Engineer: This site mixes acidic and basic side chains with hydrophobic patches, so a binder has to suit opposite charges lying close together. The target is a putative S-adenosylmethionine-dependent methyltransferase from Actinomycetes.

Target sequence: MYDVIKQAYAKRAPEYVEALGSIQDMSPQDIVLISEWGRMVSGPVLDAGSGPGHWTDLLRTLDCEVVGLDMVSEFIGIAQNRFPSTNFVLGELSEIPFKSSSLGGILAWYSLIHLRPDDWALVLSEFSRTLKPDGSLLLGAFLGEQGAPFEHAITTAYYWSEIELLKQLESAGFKAISVHSRHTDGIRPHLDVLAQRC

Starting nanobody: QVQLVESGGGLVQPGGSLRLSCAASGRLSFFTDINWVRQPPGKGLEWVSGIDGNADGTTYADSVEGRFTIIRDNDKKMVYLQMTSLKTEDTAVYYCARTNDNSEHHFYEGQGTQVTVSS

The two are predicted to dock like this:
């Protein structure tokens, strides 16, 4: 699974960055949400699946102690070149290279969408492990029929229902604080969850 | 940033046909979906049709399905809307927009092209 995803993104990384790699390409509502989240989080922050690096750099400009983590080495190279003042590390979400209970916050913004729903448990367990008690998780994903696959431009991705995503988070030791969804004609629906590690 | 410019609008009678064009100033990214959105007189924006970067995934509003066809030619940097069996309710300014899957955000860059369906 991870090797297929890595190869698909590596193949298209410069084009992806050109199209989707700037804050100007992001929803204004998401910019506000992530910015407000970044201002409220205490302690070190991980951008889990940092891709082009633009969310990581946004958080840095808000004075977060932030590091971007991505399994795609092409993205790490591009992100470091684009944002030389921002820290990026190569790694996988199934083995996050941080100590248990060391992080104040994790951003996972559309970074798990290519994982089959059954494979999220390992990643969410790593999020729970690395977060401090009461640490914050902000997660974004596609809203739809639970587990329904679709052909994302990179490779297959999967929809989540709100109910099933909340169940998975609870099973991983998180309490949902807020849930938001958006529907716009011609755009796949959006789902985000703010959760706290118990 | 890629700029999109609409053209091909005009005055046409009910039942007629038009083809709208959307010309990109540069390469249309594989990751950029293109949508046609219209604004009828005195109303808000209404989504019409979309096409993904592969030019395979097409979607249509119920009101135009079967009458309109969206076409994307990445080599020519063009997206088209082939309209047939036009109705008076299709009268609108038509915009071509880039979209982002993670939000409801359509990026409008052109002035649009006027389609008027009238006898």
């Amino acid at each position: 699974m991870y090797d297929v995803i890595k190869q698909a993104y590596a193949k298209r990384a410069p084009e992806y960055v050109e199209a989707l790699g700037s804050i100007q390409d992001m929803s204004p509502q998401d910019i506000v949400l992530i910015s407000e989240w970044g201002r409220m989080v205490s302690g070190p922050v991980l951008d889990a699946g940092s891709g082009p690096g633009h969310w990581t750099d946004l958080l840095r400009t808000l004075d977060c102690e932030v590091v971007g983590l991505d399994m795609v080495s092409e993205f790490i190279g591009i992100a470091q070149n684009r944002f030389p003042s921002t820290n990026f590390v190569l790694g996988e979400l199934s083995e996050i290279p941080f100590k248990s209970s060391s992080l104040g916050g994790i951003l996972a913004w559309y970074s798990l969408i290519h994982l089959r729903p059954d494979d999220w448990a390992l990643v969410l367990s790593e999020f729970s492990r690395t977060l401090k008690p009461d640490g914050s998780l902000l997660l974004g994903a596609f809203l739809g029929e639970q587990g329904a696959p679709f052909e994302h431009a990179i490779t297959t991705a999967y929809y989540w229902s709100e109910i099933e995503l909340l169940k998975q988070l609870e099973s991983a030791g998180f309490k949902a604080i807020s849930v938001h969804s958006r529907h716009t004609d011609g755009i796949r629906p959006h789902l985000d969850v703010l959760a706290q590690r118990c | 940033q890629v700029q999109l410019v609409e053209s091909g609008g005009g005055l046409v009678q009910p039942g007629g046909s038009l083809r709208l064009s959307c010309a990109a100033s540069g390469r249309l990214s594989f990751f950029t979906d293109i949508n046609w959105v219209r604004q009828p007189p005195g109303k808000g924006l209404e989504w019409v049709s979309g096409i993904d970067g592969n030019a395979d995934g097409t979607t249509y509003a119920d009101s135009v399905e079967g009458r309109f066809t969206i076409i994307r030619d990445n080599d020519k940097k063009m997206v088209y809307l082939q309209m047939t069996s036009l109705k008076t309710e299709d009268t609108a300014v038509y915009y071509c927009a880039r979209t982002n899957d993670n939000s409801e955000h359509h990026f409008y860059e052109g002035q649009g092209t006027q389609v008027t369906v009238s006898s």

Analyst: All structures and changes in binding here are computed, not measured. Numbering runs sequentially along each chain, without an antibody scheme. Each variant is compared with the reference, the best design so far.

Engineer: What do S29A, N35W and F107Y together do to target engagement?

Analyst: Predicted engagement is weaker. In the reference, binder Ser29 hydrogen-bonds to target Glu15, Asn35 grazes target Gly186, and Phe107 rests against target Asp25. The variant cannot be placed reliably, and no single substitution can be blamed.

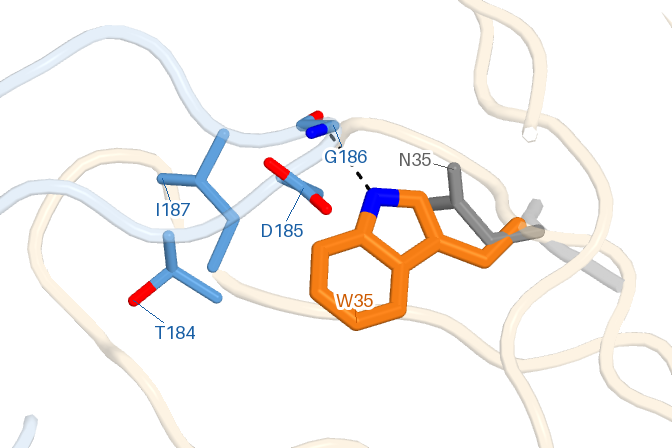
N35W is shown with the old side chain gray, the new one orange, and target Thr184, Asp185, Gly186 and Ile187 blue. Throughout, dashed lines are the polar contacts of just the one model drawn; only those that persist from model to model count as bonds in the text.

Engineer: Would you expect S29V with H106L to destabilise the complex?

Analyst: Yes, it is likely destabilised. Valine lacks the hydroxyl that bonds to target Glu15, and leucine cannot reproduce the histidine's hydrogen bond to the backbone of target Asp185. Either could matter, but the new geometry is uncertain.

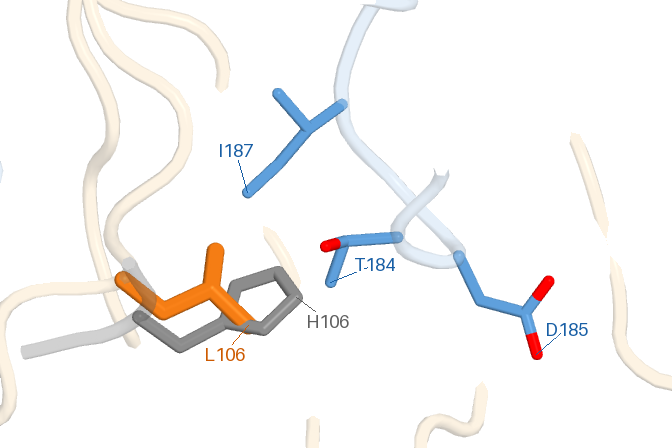
H106L is shown beside target Thr184, Asp185 and Ile187.

Engineer: I'm considering ordering F30T with G57R. Does it bind better or worse?

Analyst: Better, by prediction, and it becomes the reference. Binder Phe30 lies against target Arg12 and Ala153, whereas threonine hydrogen-bonds to target Arg12 and Glu15, keeping the backbone bond to Glu15. Binder Arg57 puts a like charge near target Arg188, where glycine has no lasting contact, and binder Arg98 gains a salt bridge to target Asp25. The new polar contacts may outweigh the repulsion, though neither substitution is isolated.

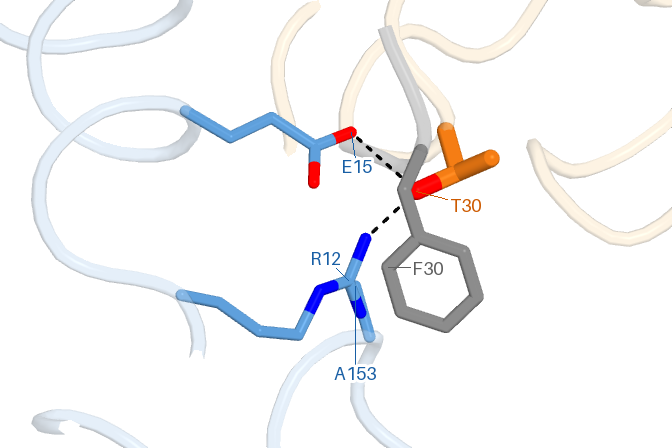
F30T is shown beside target Arg12, Glu15 and Ala153.

Engineer: Predict the consequence of E104D with H105N.

Analyst: Probably no change in engagement, so the reference stays. Binder Asp104 keeps the salt bridge to target Arg182 but trades hydrogen bonds with target Tyr110 and His190 for one with Ser27. Binder Asn105 still touches target Pro28. The gains and losses may balance.

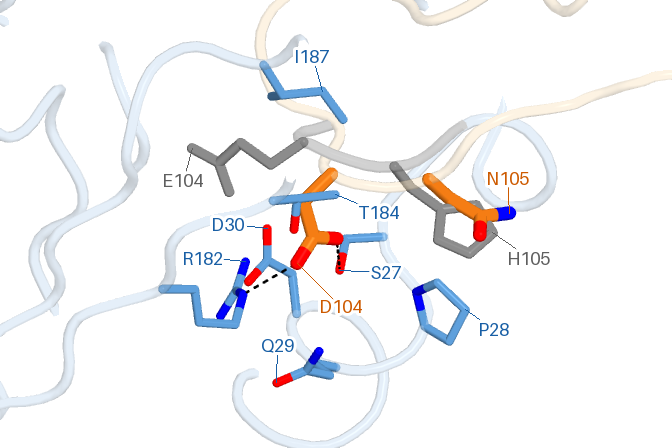
E104D and H105N are shown near target Ser27, Pro28, Asp30 and Arg182.

Engineer: Would E104P destabilise the complex?

Analyst: No, it is predicted to be far more stable, and proline is carried forward. The glutamate pairs with target Arg182 but also sits near target Asp30. Proline gives up that salt bridge and the side-chain hydrogen bonds, resting against target Ile187 and His190, while binder Asn102 and Ser103 gain hydrogen bonds to target Trp109 and Ser27. Relief of acid–acid repulsion and a resettled loop are plausible causes.

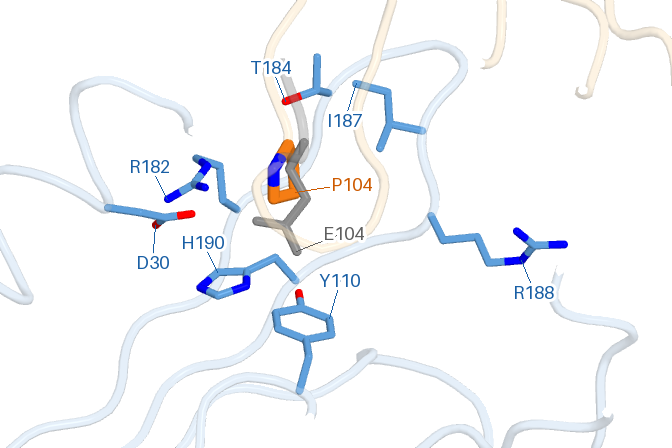
E104P is shown among target Asp30, Tyr110, Arg182, Ile187 and His190.

Engineer: Does a variant with T30I, D101V and H106P bind better or worse?

Analyst: Modelled binding improves, and all three join the reference. Binder Ile30 leans on target Arg12 instead of hydrogen-bonding to it. Val101 surrenders a salt bridge to target Arg188 for glancing contacts around target Leu20 and Phe142. Pro106 stays against target Ile187 but loses the bond to Asp185. Meanwhile, binder Asn102 and Ser103 switch their hydrogen bonds to target His152 and Arg182, which may repay those losses. The credit belongs to the set.

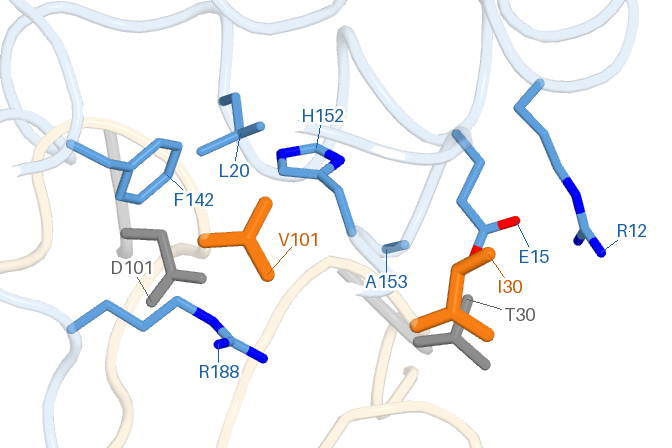
D101V and T30I are shown with target Arg12, Glu15, Leu20, Phe142, His152 and Arg188.

Engineer: What is the consequence of I30W for engagement?

Analyst: Probably weaker engagement. Both residues lie against target Arg12 and keep the backbone bond to Glu15, so the contacts don't explain the drop.

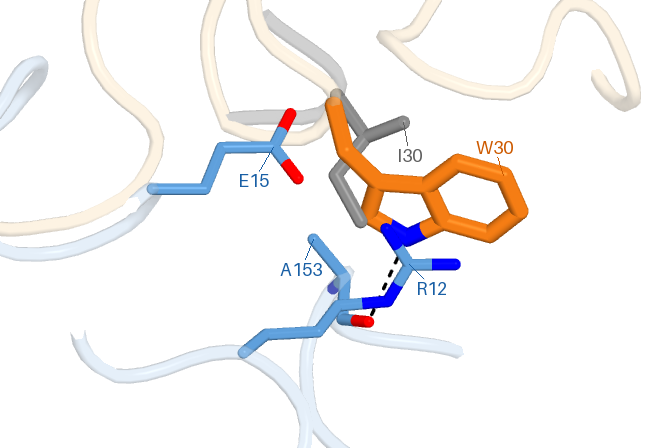
I30W is shown beside target Arg12, Glu15 and Ala153.

Engineer: Would you expect D56G with N102Y to destabilise the complex?

Analyst: Yes, that is the prediction. Binder position 56 has no persistent target contact either way. Binder Asn102 hydrogen-bonds to target Tyr16 and His152, whereas tyrosine bonds to target Tyr9 and presses against Tyr16, Leu20, Tyr110, Ile113 and His152. Broader contact may not replace the original bonds.

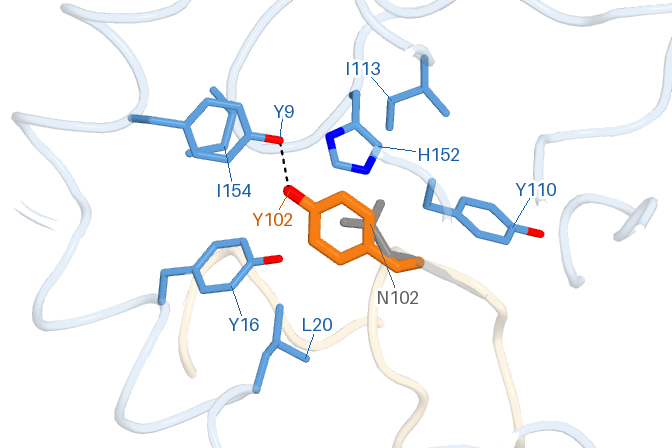
N102Y is shown among target Tyr9, Tyr16, Leu20, Tyr110 and His152.

Engineer: If I order N102Y alone, is binding better or worse?

Analyst: Far worse, as computed. The same exchange of hydrogen bonds appears, now attributable to tyrosine alone, suggesting that this pocket suits a small polar side chain. D56G seems to soften the loss, for reasons the contacts don't reveal.

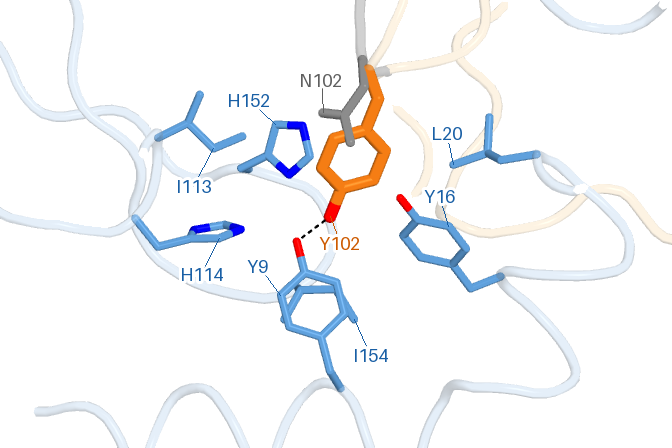
N102Y is shown among target Tyr9, Tyr16, Ile113, His114 and His152.

Engineer: Predict the effect of R27I, I30Y and N35Y together.

Analyst: Engagement is expected to weaken. Binder Arg27 loses its salt bridge to target Glu18, and isoleucine finds no steady partner. Tyr30 adds contact with target Ala153, and Tyr35 settles against target Gly186 and Ile187, while binder Thr99 loses its hold on Ile187. The missing charge pair is one possible cause.

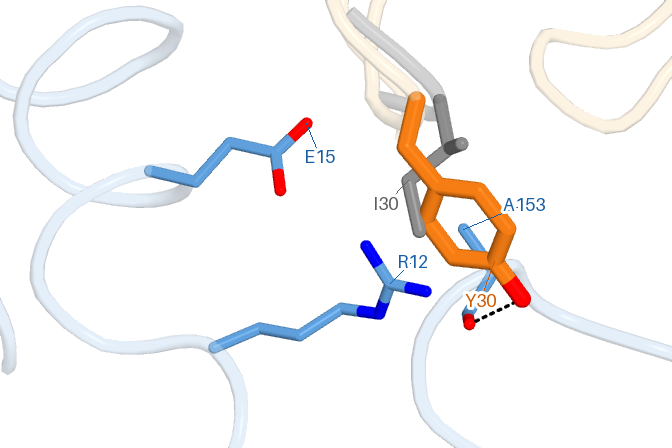
I30Y is shown beside target Arg12, Glu15 and Ala153.

Engineer: Would D52S destabilise the complex?

Analyst: No, predicted stability stays about the same, and Asp52 is retained. Serine loses the salt bridge to target Arg188 and makes no replacement contact. Perhaps that pair barely repays the cost of taking both charges out of water.

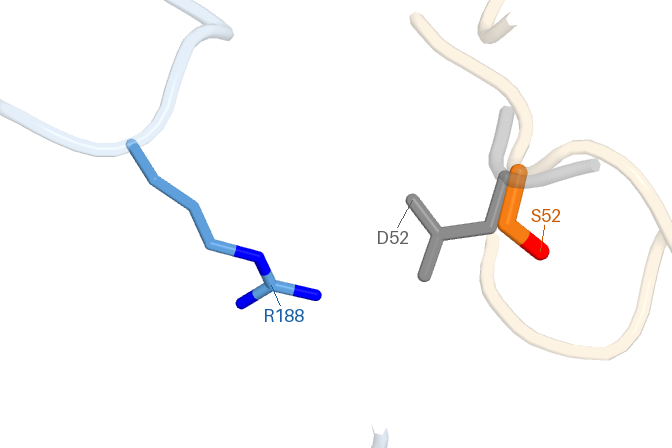
D52S is shown beside target Arg188.

Engineer: Does N35H bind better or worse than the reference?

Analyst: Neither, in the predictions, so Asn35 stays. Asparagine only brushes target Gly186 and Ile187, and histidine's firmer contact with Ile187 apparently adds little.

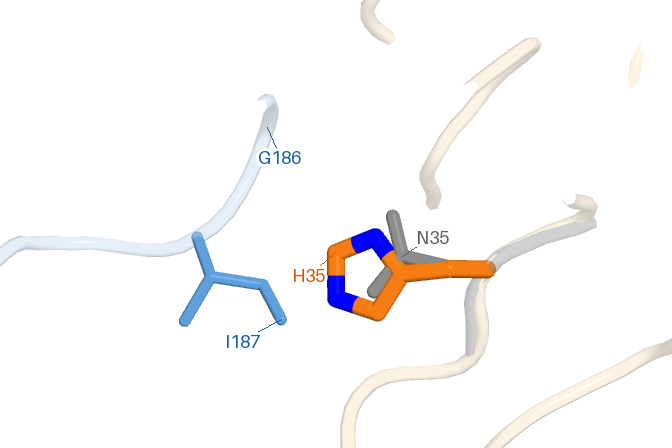
N35H is shown beside target Gly186 and Ile187.

Engineer: What does P104G do to engagement?

Analyst: Predicted engagement is stronger, and this becomes the reference. Proline lies against target Phe142 and Ile187, while glycine only skims Arg182 and Ile187. Binder Asn35 also gains contact with target Gly186. Glycine, like proline, avoids placing an acid near target Asp30, and its flexibility may let the loop settle better.

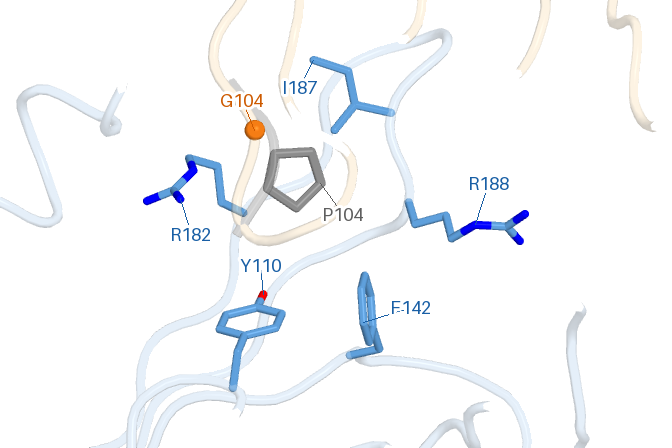
P104G is shown among target Tyr110, Phe142, Arg182 and Ile187.

Engineer: Would you expect N100F with S103I to destabilise the complex?

Analyst: Yes, the predicted loss is large. Binder Asn100 touches target Leu20 and bonds to the backbone of Asp25, while binder Ser103 hydrogen-bonds to target Asp30, Arg182 and His190. Neither hydrophobic side chain can make such bonds, although no dependable structure shows what happens instead.

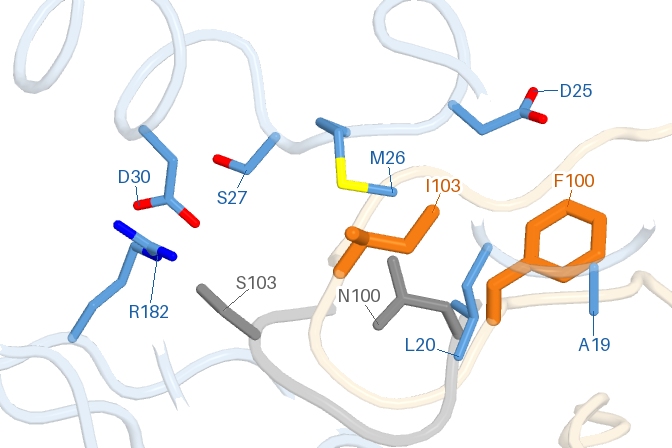
S103I and N100F are shown near target Leu20, Asp25, Asp30 and Arg182.

Engineer: I'm weighing an order for S103K. Better or worse?

Analyst: Expected binding is far worse. Lysine touches target Tyr110, Arg182 and His190, but loses serine's hydrogen bonds and brings positive charge beside Arg182. A hydroxyl both donates and accepts hydrogen bonds, which probably suits a spot between an acid and a base.

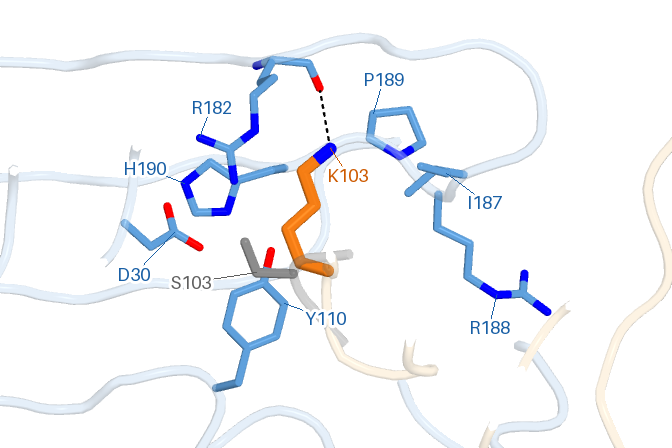
S103K is shown among target Asp30, Tyr110, Arg182 and His190.

Engineer: Predict the consequence of S29D with N35P.

Analyst: Much weaker engagement is predicted. Binder Asp29 replaces a hydrogen bond to target Glu15 with a neighbouring like charge. Binder Pro35 loses contact with target Gly186 and might disturb the nanobody's own strand. Both could contribute.

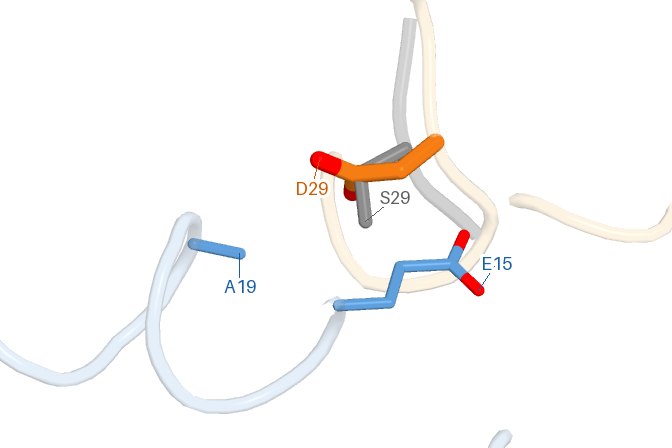
S29D is shown beside target Glu15 and Ala19.

Engineer: Which design ranks highest overall?

Analyst: The one carrying F30I, G57R, D101V, E104G and H106P relative to the start. Its predicted binding is far better, and its interface is modelled with confidence.

Final sequence: QVQLVESGGGLVQPGGSLRLSCAASGRLSIFTDINWVRQPPGKGLEWVSGIDGNADRTTYADSVEGRFTIIRDNDKKMVYLQMTSLKTEDTAVYYCARTNVNSGHPFYEGQGTQVTVSS

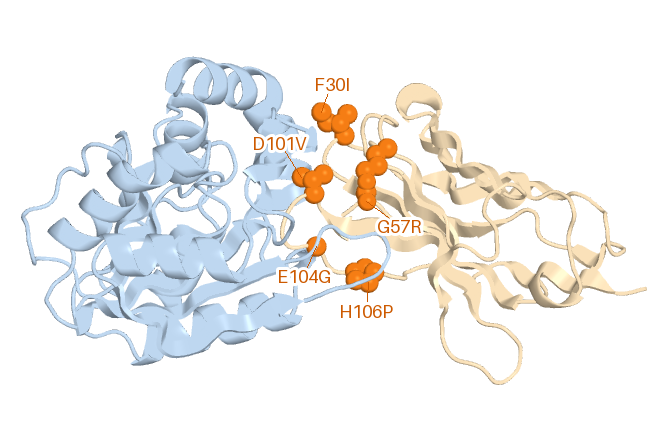
The final complex shows the target in pale blue and the binder in pale orange, with side chains that differ from the start as orange spheres.

Engineer: So what does this target want from a binder?

Analyst: The predictions favor small polar residues in the binder's long loop: Asn102 bonding to target Tyr16 and His152, and Ser103 to target Asp30, Arg182 and His190. Binder position 104 does best uncharged, with glycine ahead of proline. Ile30, Val101 and Pro106 are favored as a group.

Along the target's helix, the best design offers Arg27 and Ser29 to the acidic patch of target Glu15 and Glu18, although substitutions at those binder positions come only in combinations. Binder Phe31 covers the hydrophobic patch around target Tyr16, Leu20 and Ile154, but is never varied.

The predictions argue against tryptophan at binder position 30, tyrosine at 102, lysine at 103, an acid at 104 and, less certainly, an acid at 29. They favor side chains whose size and polarity fit all their neighbours over extra bulk or a salt bridge for its own sake.